The target is an oxidoreductase molybdopterin-binding domain-containing protein.

Target sequence: MYPANFPHTDFRLPAIAPGIHKILFMPLLLLFTMTSWATTNQDTTQRITTTVVVKGLVAHPLVLDINNINQLKVVTGHHLNIVGATGDIKKTFDSYKGISLKSILDSAVITIGHPKEKGKYYIIVKGSDGYTSLYSWNDIYNNPTGEHVFLLFEENGKPIMKDGRFVMICSNDKITGPRHVKWVESIEVAKLP

Starting minibinder sequence: GVYDLLDRAIRTIKATSDNADGDHAVTRLEHARGKVAAANGNLPADELQFSIDVLENILEEMGDKDTSEASKEIKRLIRQAIALLRKALAAQ

Co-folded model of the target and the binder:
């Protein structure tokens, strides 16, 4: 299912795409500034979370972004509700596109020391706003739920920008809001003592 | 200041909510409060803007269905924090 070509995701950090400014031929350090303001007032003061770092107890750490995410199997789904704690529908999407968390973890390869201890492993999904959600190894690999945990990059056919660049959701949760993580910045594998 | 407004919003939510929606809001407010505290008034422009974006997102998720006095007070405190953050952003 998940070919081994993911080791090359270690060629992480993409160079900053040259924007619209000719002066921006130096990667980063420059002056991004740009000179400035002409572009910067709109682009550099707004922060979205453009990368997701996959780390922790994995053989192959990953840095995912919109340019490389489609190297994993893209999943398209329909009709997703964000449901609040009282059963209220906060938001509905007619369609969504993303990558399963299982596919991401298959590519990163969880480093399980003793096979009998698989059930002690868990995954922390964190957003730049400090919010986190949690999945166990069994949720992902020993439960139908594992087919329904997605790192999304499109909603209703459009890139996720306001909450973006990526959100995490478990689409088969009865109450989906508590595990809806916006501005996803990291996916970390850890182990209980 | 912003710290105090966020702190009061957090305490009000903790006193009046015991569900996952409240927990979600508190976690994000605590994160924003922590950034404000660590920066001691010198939060960079991108962090100011992100804090505003998070607080606006909390207001959007709260919506208008809950008309309790606690909900109104929480929203008022968050809106005041946003106003101060916008003022700080404009001053840079």
């Amino acid at each position: 299912m998940y070919p081994a070509n993911f080791p090359h995701t270690d060629f992480r950090l993409p160079a900053i795409a040259p924007g619209i400014h000719k002066i921006l031929f130096m990667p980063l350090l420059l002056l991004f500034t740009m000179t400035s303001w002409a572009t910067t007032n709109q682009d550099t003061t707004q922060r979205i979370t453009t990368t997701v770092v996959v780390k922790g107890l994995v053989a192959h750490p990953l840095v995912l972004d919109i340019n490389n995410i489609n190297q994993l199997k893209v999943v398209t789904g329909h009709h997703l509700n964000i449901v609040g704690a009282t059963g209220d529908i906060k938001k509905t999407f007619d369609s969504y596109k993303g990558i399963s968390l299982k596919s991401i973890l298959d590519s990163a390869v969880i480093t399980i020391g003793h096979p009998k201890e698989k059930g002690k492993y868990y995954i922390i999904v964190k957003g730049s706003d400090g919010y986190t959600s949690l999945y166990s190894w069994n949720d992902i690999y020993n439960n139908p739920t594992g087919e329904h945990v997605f790192l999304l990059f499109e909603e209703n056919g459009k890139p996720i920008m306001k909450d973006g660049r990526f959100v995490m959701i478990c689409s088969n949760d009865k109450i989906t809001g508590p595990r809806h993580v916006k501005w996803v910045e990291s996916i970390e594998v850890a182990k209980l003592p | 200041g912003v710290y105090d407004l966020l702190d009061r919003a957090i305490r009000t939510i903790k006193a009046t909510s015991d569900n996952a929606d409240g927990d979600h809001a508190v976690t994000r407010l605590e994160h924003a409060r922590g950034k404000v505290a660590a920066a001691n008034g010198n939060l960079p422009a991108d962090e100011l803007q992100f804090s505003i974006d998070v607080l606006e997102n909390i207001l959007e998720e709260m919506g208008d269905k809950d008309t309790s006095e606690a909900s109104k007070e929480i929203k008022r405190l968050i809106r005041q924090a946003i106003a101060l953050l916008r003022k700080a952003l404009a001053a840079q």

All structures here were computed, and every effect described is a prediction about the interface rather than a measurement.

## Variant 1: position 45

Ala45→Ile, in the binder's third helix, left predicted affinity essentially unchanged. Neither side chain made lasting contact with the target, so the added hydrophobic bulk apparently had nothing to rest against. The starting design remained the template, the leading design on which each variant was built and against which it was judged.

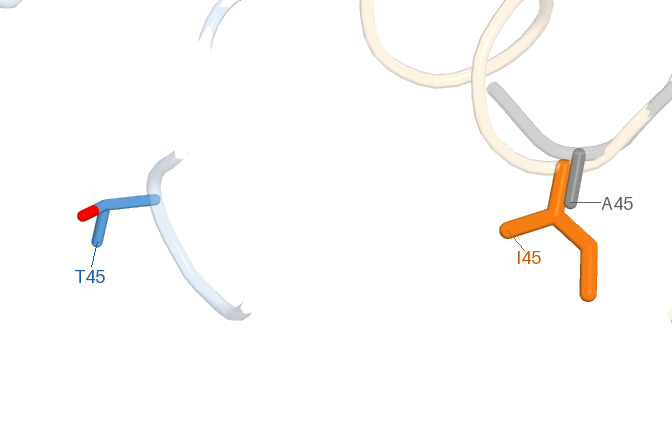
Ala45→Ile and target Thr45, with the old side chain in gray, the new one in orange and target residues in blue. Dashes in these pictures mark polar contacts in a single prediction; a bond that most other predictions lack is treated as absent in the text.

## Variant 2: position 50

Phe50→Trp made a much poorer predicted binder. In helix 3, the phenylalanine lay against target Arg47, Ser128, Asp129 and Trp183, and tryptophan touched the same residues. The contacts therefore do not explain the loss, though the larger ring may have fitted the site less well. Phe50 stayed.

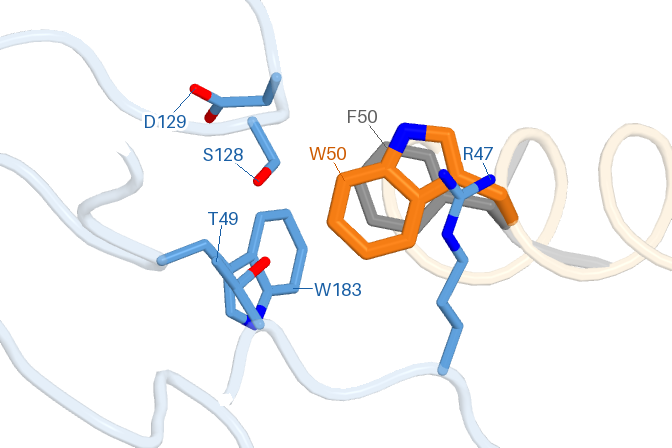
Phe50→Trp with target Arg47, Ser128, Asp129 and Trp183, the old binder laid onto the new pose.

## Variant 3: positions 53 and 61

With Asp53→Asn + Glu61→Asp, both in helix 3, the modelled interaction got stronger. Asp53 had only grazed target Arg47 and Trp183, whereas the neutral asparagine rested against Gln46 and hydrogen-bonded to the Arg47 backbone. Binder Gln49 also gained a hydrogen bond to the target's Thr45 backbone.

The shorter Asp61 preserved the glutamate's salt bridge with target Lys182 and the hydrogen bond from its own backbone to Lys90. Closer engagement of the target loop around Arg47 may explain the gain, but neither substitution was tested alone. This variant became the template.

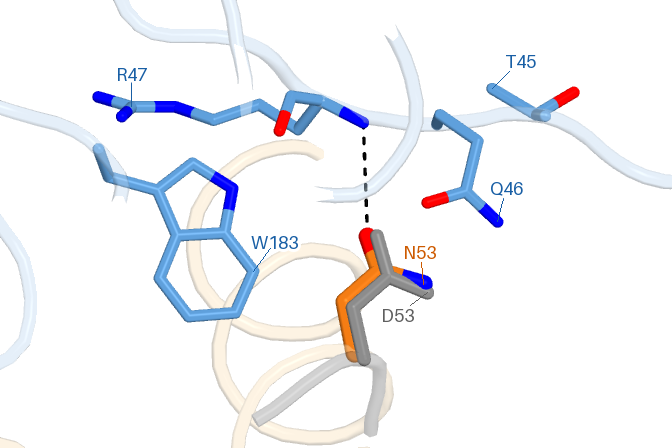
Asp53→Asn with target Thr45, Gln46, Arg47 and Trp183.

## Variant 4: position 46

Asp46→Asn was computed to be unfavorable. The aspartate, in helix 3, had been in marginal contact with target Arg47, and the asparagine held no contact at all. The hydrogen bonds from binder Gln49 and Asn53 to that loop's backbone also disappeared. A negative charge near the arginine probably helped hold the loop close, and Asp46 was retained.

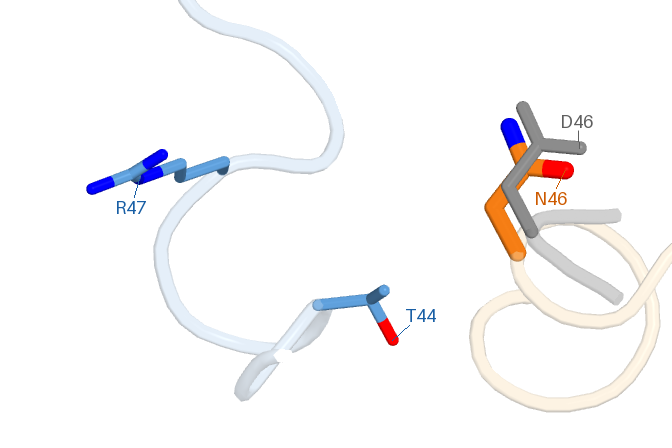
Asp46→Asn with target Thr44 and Arg47.

## Variant 5: positions 31 and 50

His31→Phe + Phe50→Arg lowered predicted affinity sharply. In helix 2, Phe31 lay against target Asp129 and Gly130 as the histidine had. Arg50 hydrogen-bonded to target Ser128 but gave up the ring's packing, including that against Arg47 and Trp183. Losing this aromatic contact is a plausible cause, although a cost at position 31 cannot be excluded. The pair was discarded.

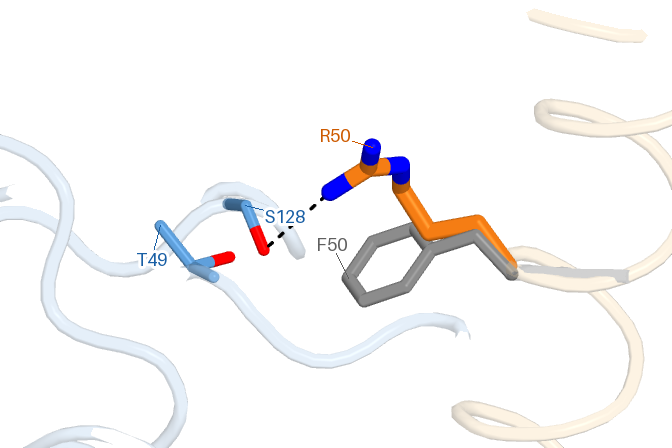
Phe50→Arg with target Thr49 and Ser128, the old binder laid onto the new pose.

## Variant 6: positions 31 and 61

By the model, His31→Arg + Asp61→Gln was far less likely to bind. The complex could not be placed reliably, so the new contacts are unknown. Glutamine lacks the charge that paired Asp61 with target Lys182, and arginine may be too long for the space beside target Asp129 and Gly130. Either could have mattered, and neither was kept.

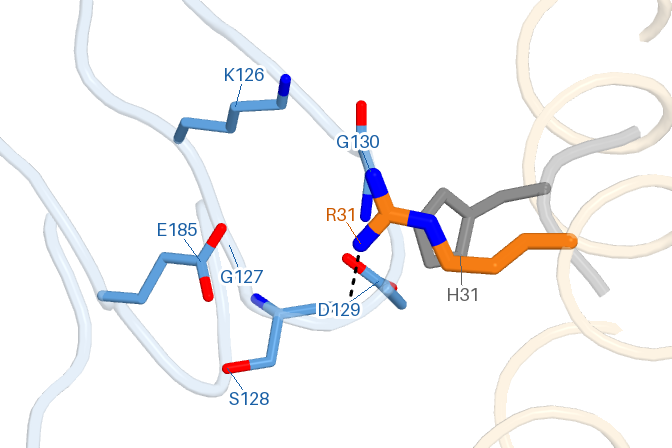
His31→Arg with target Ser128, Asp129, Gly130 and Glu185.

## Variant 7: positions 20 and 28

The modelled interaction weakened with Ala20→Met + Arg28→Lys, both in helix 2. Methionine touched target Pro178 just as alanine had. Lysine reproduced the arginine's salt bridge with target Asp129, its contact with Tyr131 and its proximity to the positive Lys182. These unchanged contacts leave the decline unexplained, and the template stood.

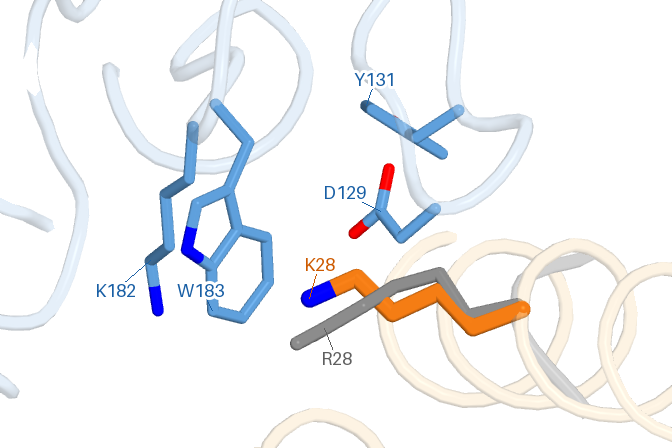
Arg28→Lys with target Asp129, Tyr131, Lys182 and Trp183.

## Variant 8: position 89

Leu89→Gln was computed to be neutral. This helix 4 position did not engage the target with either side chain. A salt bridge appeared elsewhere, between binder Asp46 and target Arg47, without a net predicted benefit. The substitution was not adopted.

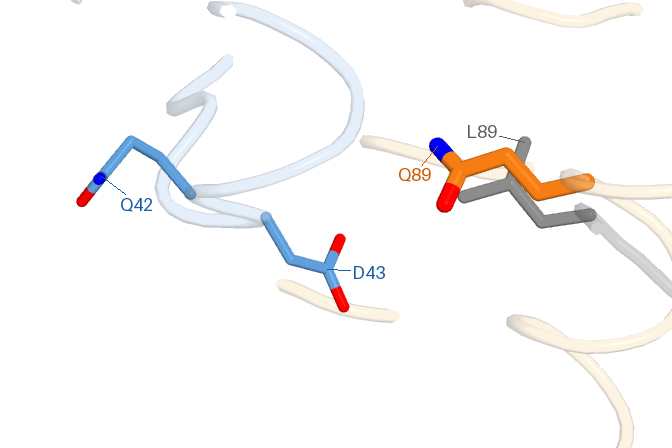
Leu89→Gln with target Gln42 and Asp43.

## Variant 9: positions 28 and 57

Arg28→Leu + Asn57→Gln gave a far poorer predicted binder, which was set aside. No dependable binding arrangement emerged. Leucine cannot form the salt bridge that Arg28 made with target Asp129, and the longer glutamine may have disturbed the hydrogen bonds from Asn57, in helix 3, to target Asp163 and Lys182. Their separate effects are unknown.

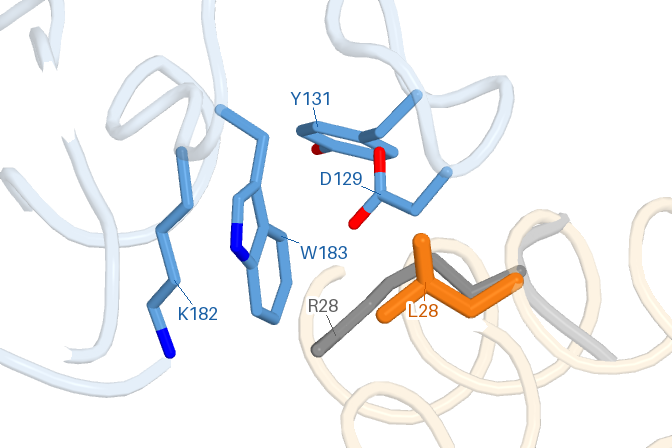
Arg28→Leu with target Asp129, Tyr131, Lys182 and Trp183, the variant laid onto the earlier design's pose.

## Variant 10: position 24

Predicted affinity was higher with His24→Lys. The histidine, in helix 2, had rested against target Tyr131. Lysine maintained that contact and added hydrogen bonds to the backbone of Gly177 and His180, probably because its long, flexible chain could bring an amino group to the loop's carbonyl oxygens. Elsewhere, binder Asp46 formed a salt bridge with target Arg47, while Asn53 lost its hydrogen bond to that residue. This variant became the new template.

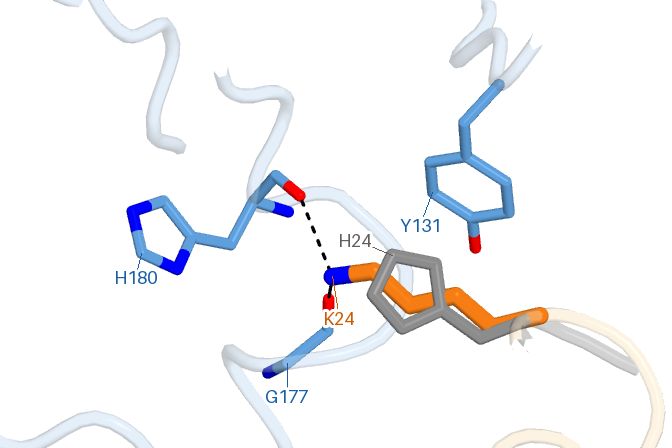
His24→Lys with target Tyr131, Gly177 and His180.

## Variant 11: positions 24 and 60

Lys24→His + Glu60→Val was computed to be strongly unfavorable. Histidine still met target Tyr131, but the hydrogen bonds to Gly177 and His180 were gone. In helix 3, valine left the target untouched where glutamate had formed a salt bridge with Lys162. The drop was larger than the gain from His24→Lys alone, suggesting that Glu60 also contributed. Both template residues stayed.

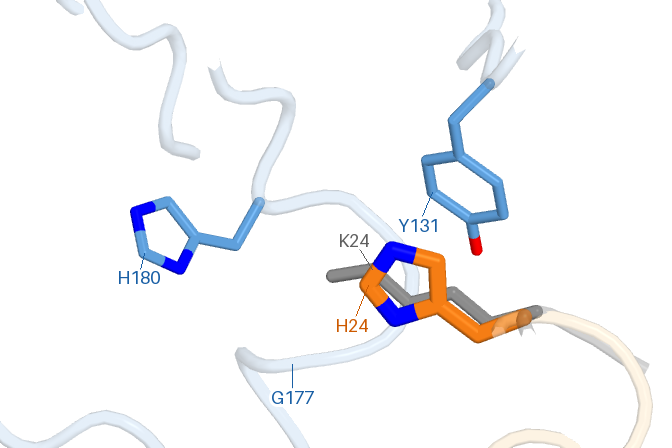
Lys24→His with target Tyr131, Gly177 and His180.

## Variant 12: position 24

After Lys24→Arg, the design was about as likely to bind, by the model. Arginine made the same contact with target Tyr131 and hydrogen-bonded to the backbone of Gly177 and His180, though it brought positive charge near Lys182. Either long, basic side chain seemed to suit the site, and lysine remained in the template.

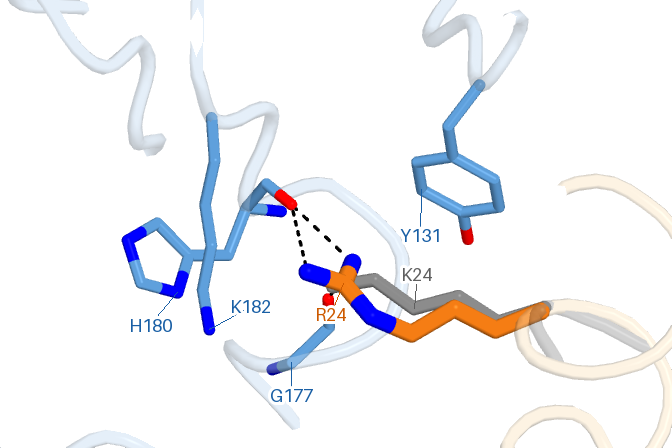
Lys24→Arg with target Tyr131, Gly177, His180 and Lys182.

## Variant 13: positions 19 and 60

The modelled interaction became much weaker with Asn19→Gln + Glu60→Phe. Asn19, in the loop before helix 2, had lain against target Ala85, while glutamine only brushed Thr86. Phenylalanine traded the salt bridge with target Lys162 for a glancing contact with Lys90. The binder shifted, separating its Ala20 from target Pro178 and its Asp21 from Gly84. Losing the acid at position 60 may again have hurt, but its share could not be isolated. Neither substitution went forward.

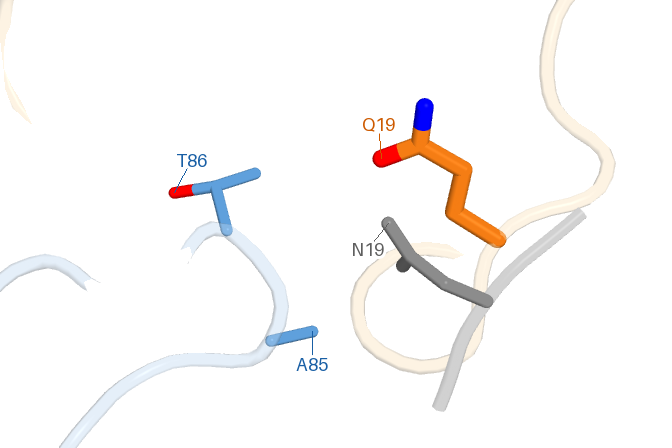
Asn19→Gln with target Ala85 and Thr86.

## Variant 14: position 24

Lys24→Gly caused a large fall in predicted affinity. With no side chain, the residue scarcely reached target Tyr131 and lost its hydrogen bonds to Gly177 and His180. The binder moved, and its residues 19 to 21 lost packing against target Ala85, Pro178 and Gly84. New hydrogen bonds from binder Asn53 to the target's Thr45 and Arg47 backbone did not compensate. Lys24 appeared to anchor this end of helix 2 and was kept.

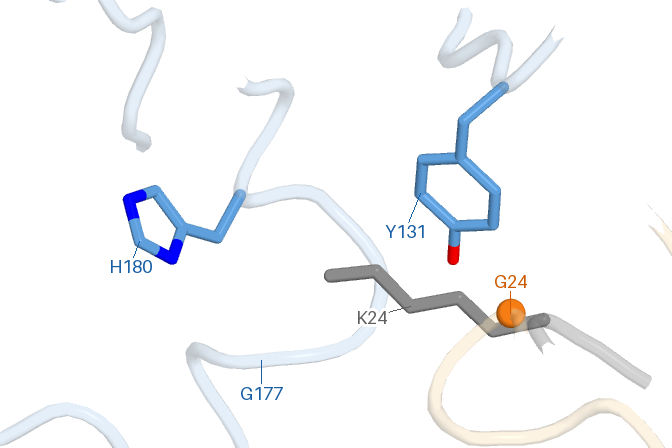
Lys24→Gly with target Tyr131, Gly177 and His180.

## Variant 15: position 57

Asn57→Ser made little difference to predicted affinity. Serine still hydrogen-bonded to target Lys182 and touched Trp183, but no longer reached Asp163. Binder His31 and Gln49 lost hydrogen bonds to the target backbone, while Glu60 gained a salt bridge with target Lys91. These changes may have roughly cancelled, and the template was unchanged.

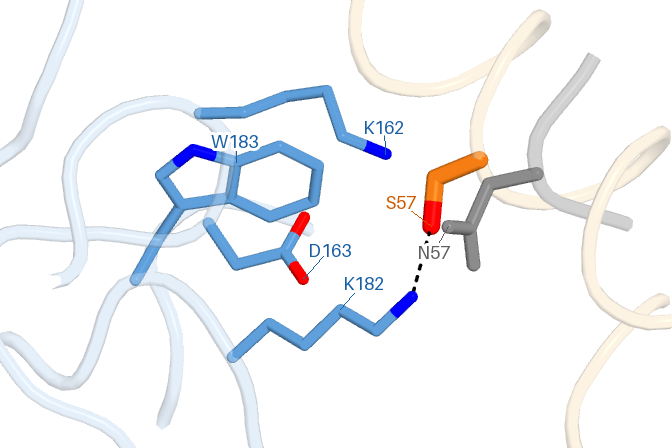
Asn57→Ser with target Lys162, Asp163, Lys182 and Trp183.

## What the predictions favor

The best design was variant 10, carrying His24→Lys + Asp53→Asn + Glu61→Asp. It was a far better predicted binder than the starting design, and its interface was modelled with confidence.

Final sequence: GVYDLLDRAIRTIKATSDNADGDKAVTRLEHARGKVAAANGNLPADELQFSINVLENILEDMGDKDTSEASKEIKRLIRQAIALLRKALAAQ

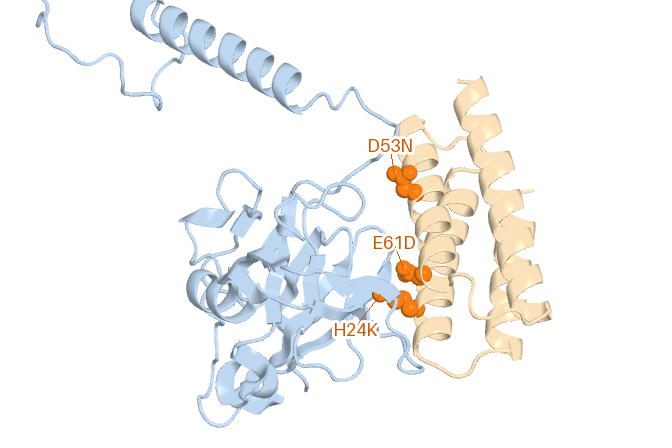
The whole final complex, with the target in pale blue, the binder in pale orange and side chains that differ from the start as orange spheres.

Binder helices 2 and 3 carried the modelled interface. The clearest preferences were for lysine or arginine at position 24, spanning target Tyr131 to reach the Gly177 and His180 backbone, for phenylalanine at 50, between target Arg47 and Trp183, and for aspartate at 46, facing target Arg47. Asparagine or serine served equally at 57, beside target Lys182.

Paired substitutions gave less certain support for keeping Arg28 opposite target Asp129, His31 beside Gly130, and acidic residues at 60 and 61 opposite Lys162 and Lys182. Asn53 helped only as part of a pair and held no lasting contact in the final complex. Binder Asp21, salt-bridged to target Lys90, and Val54, against Trp183, were never varied.

The predictions argue against glycine or histidine at 24, tryptophan at 50 and asparagine at 46 and, more tentatively, against arginine at 50 or removing the charges at 28, 60 and 61. Substitutions at 45 and 89, outside the contact surface, offered no predicted gain.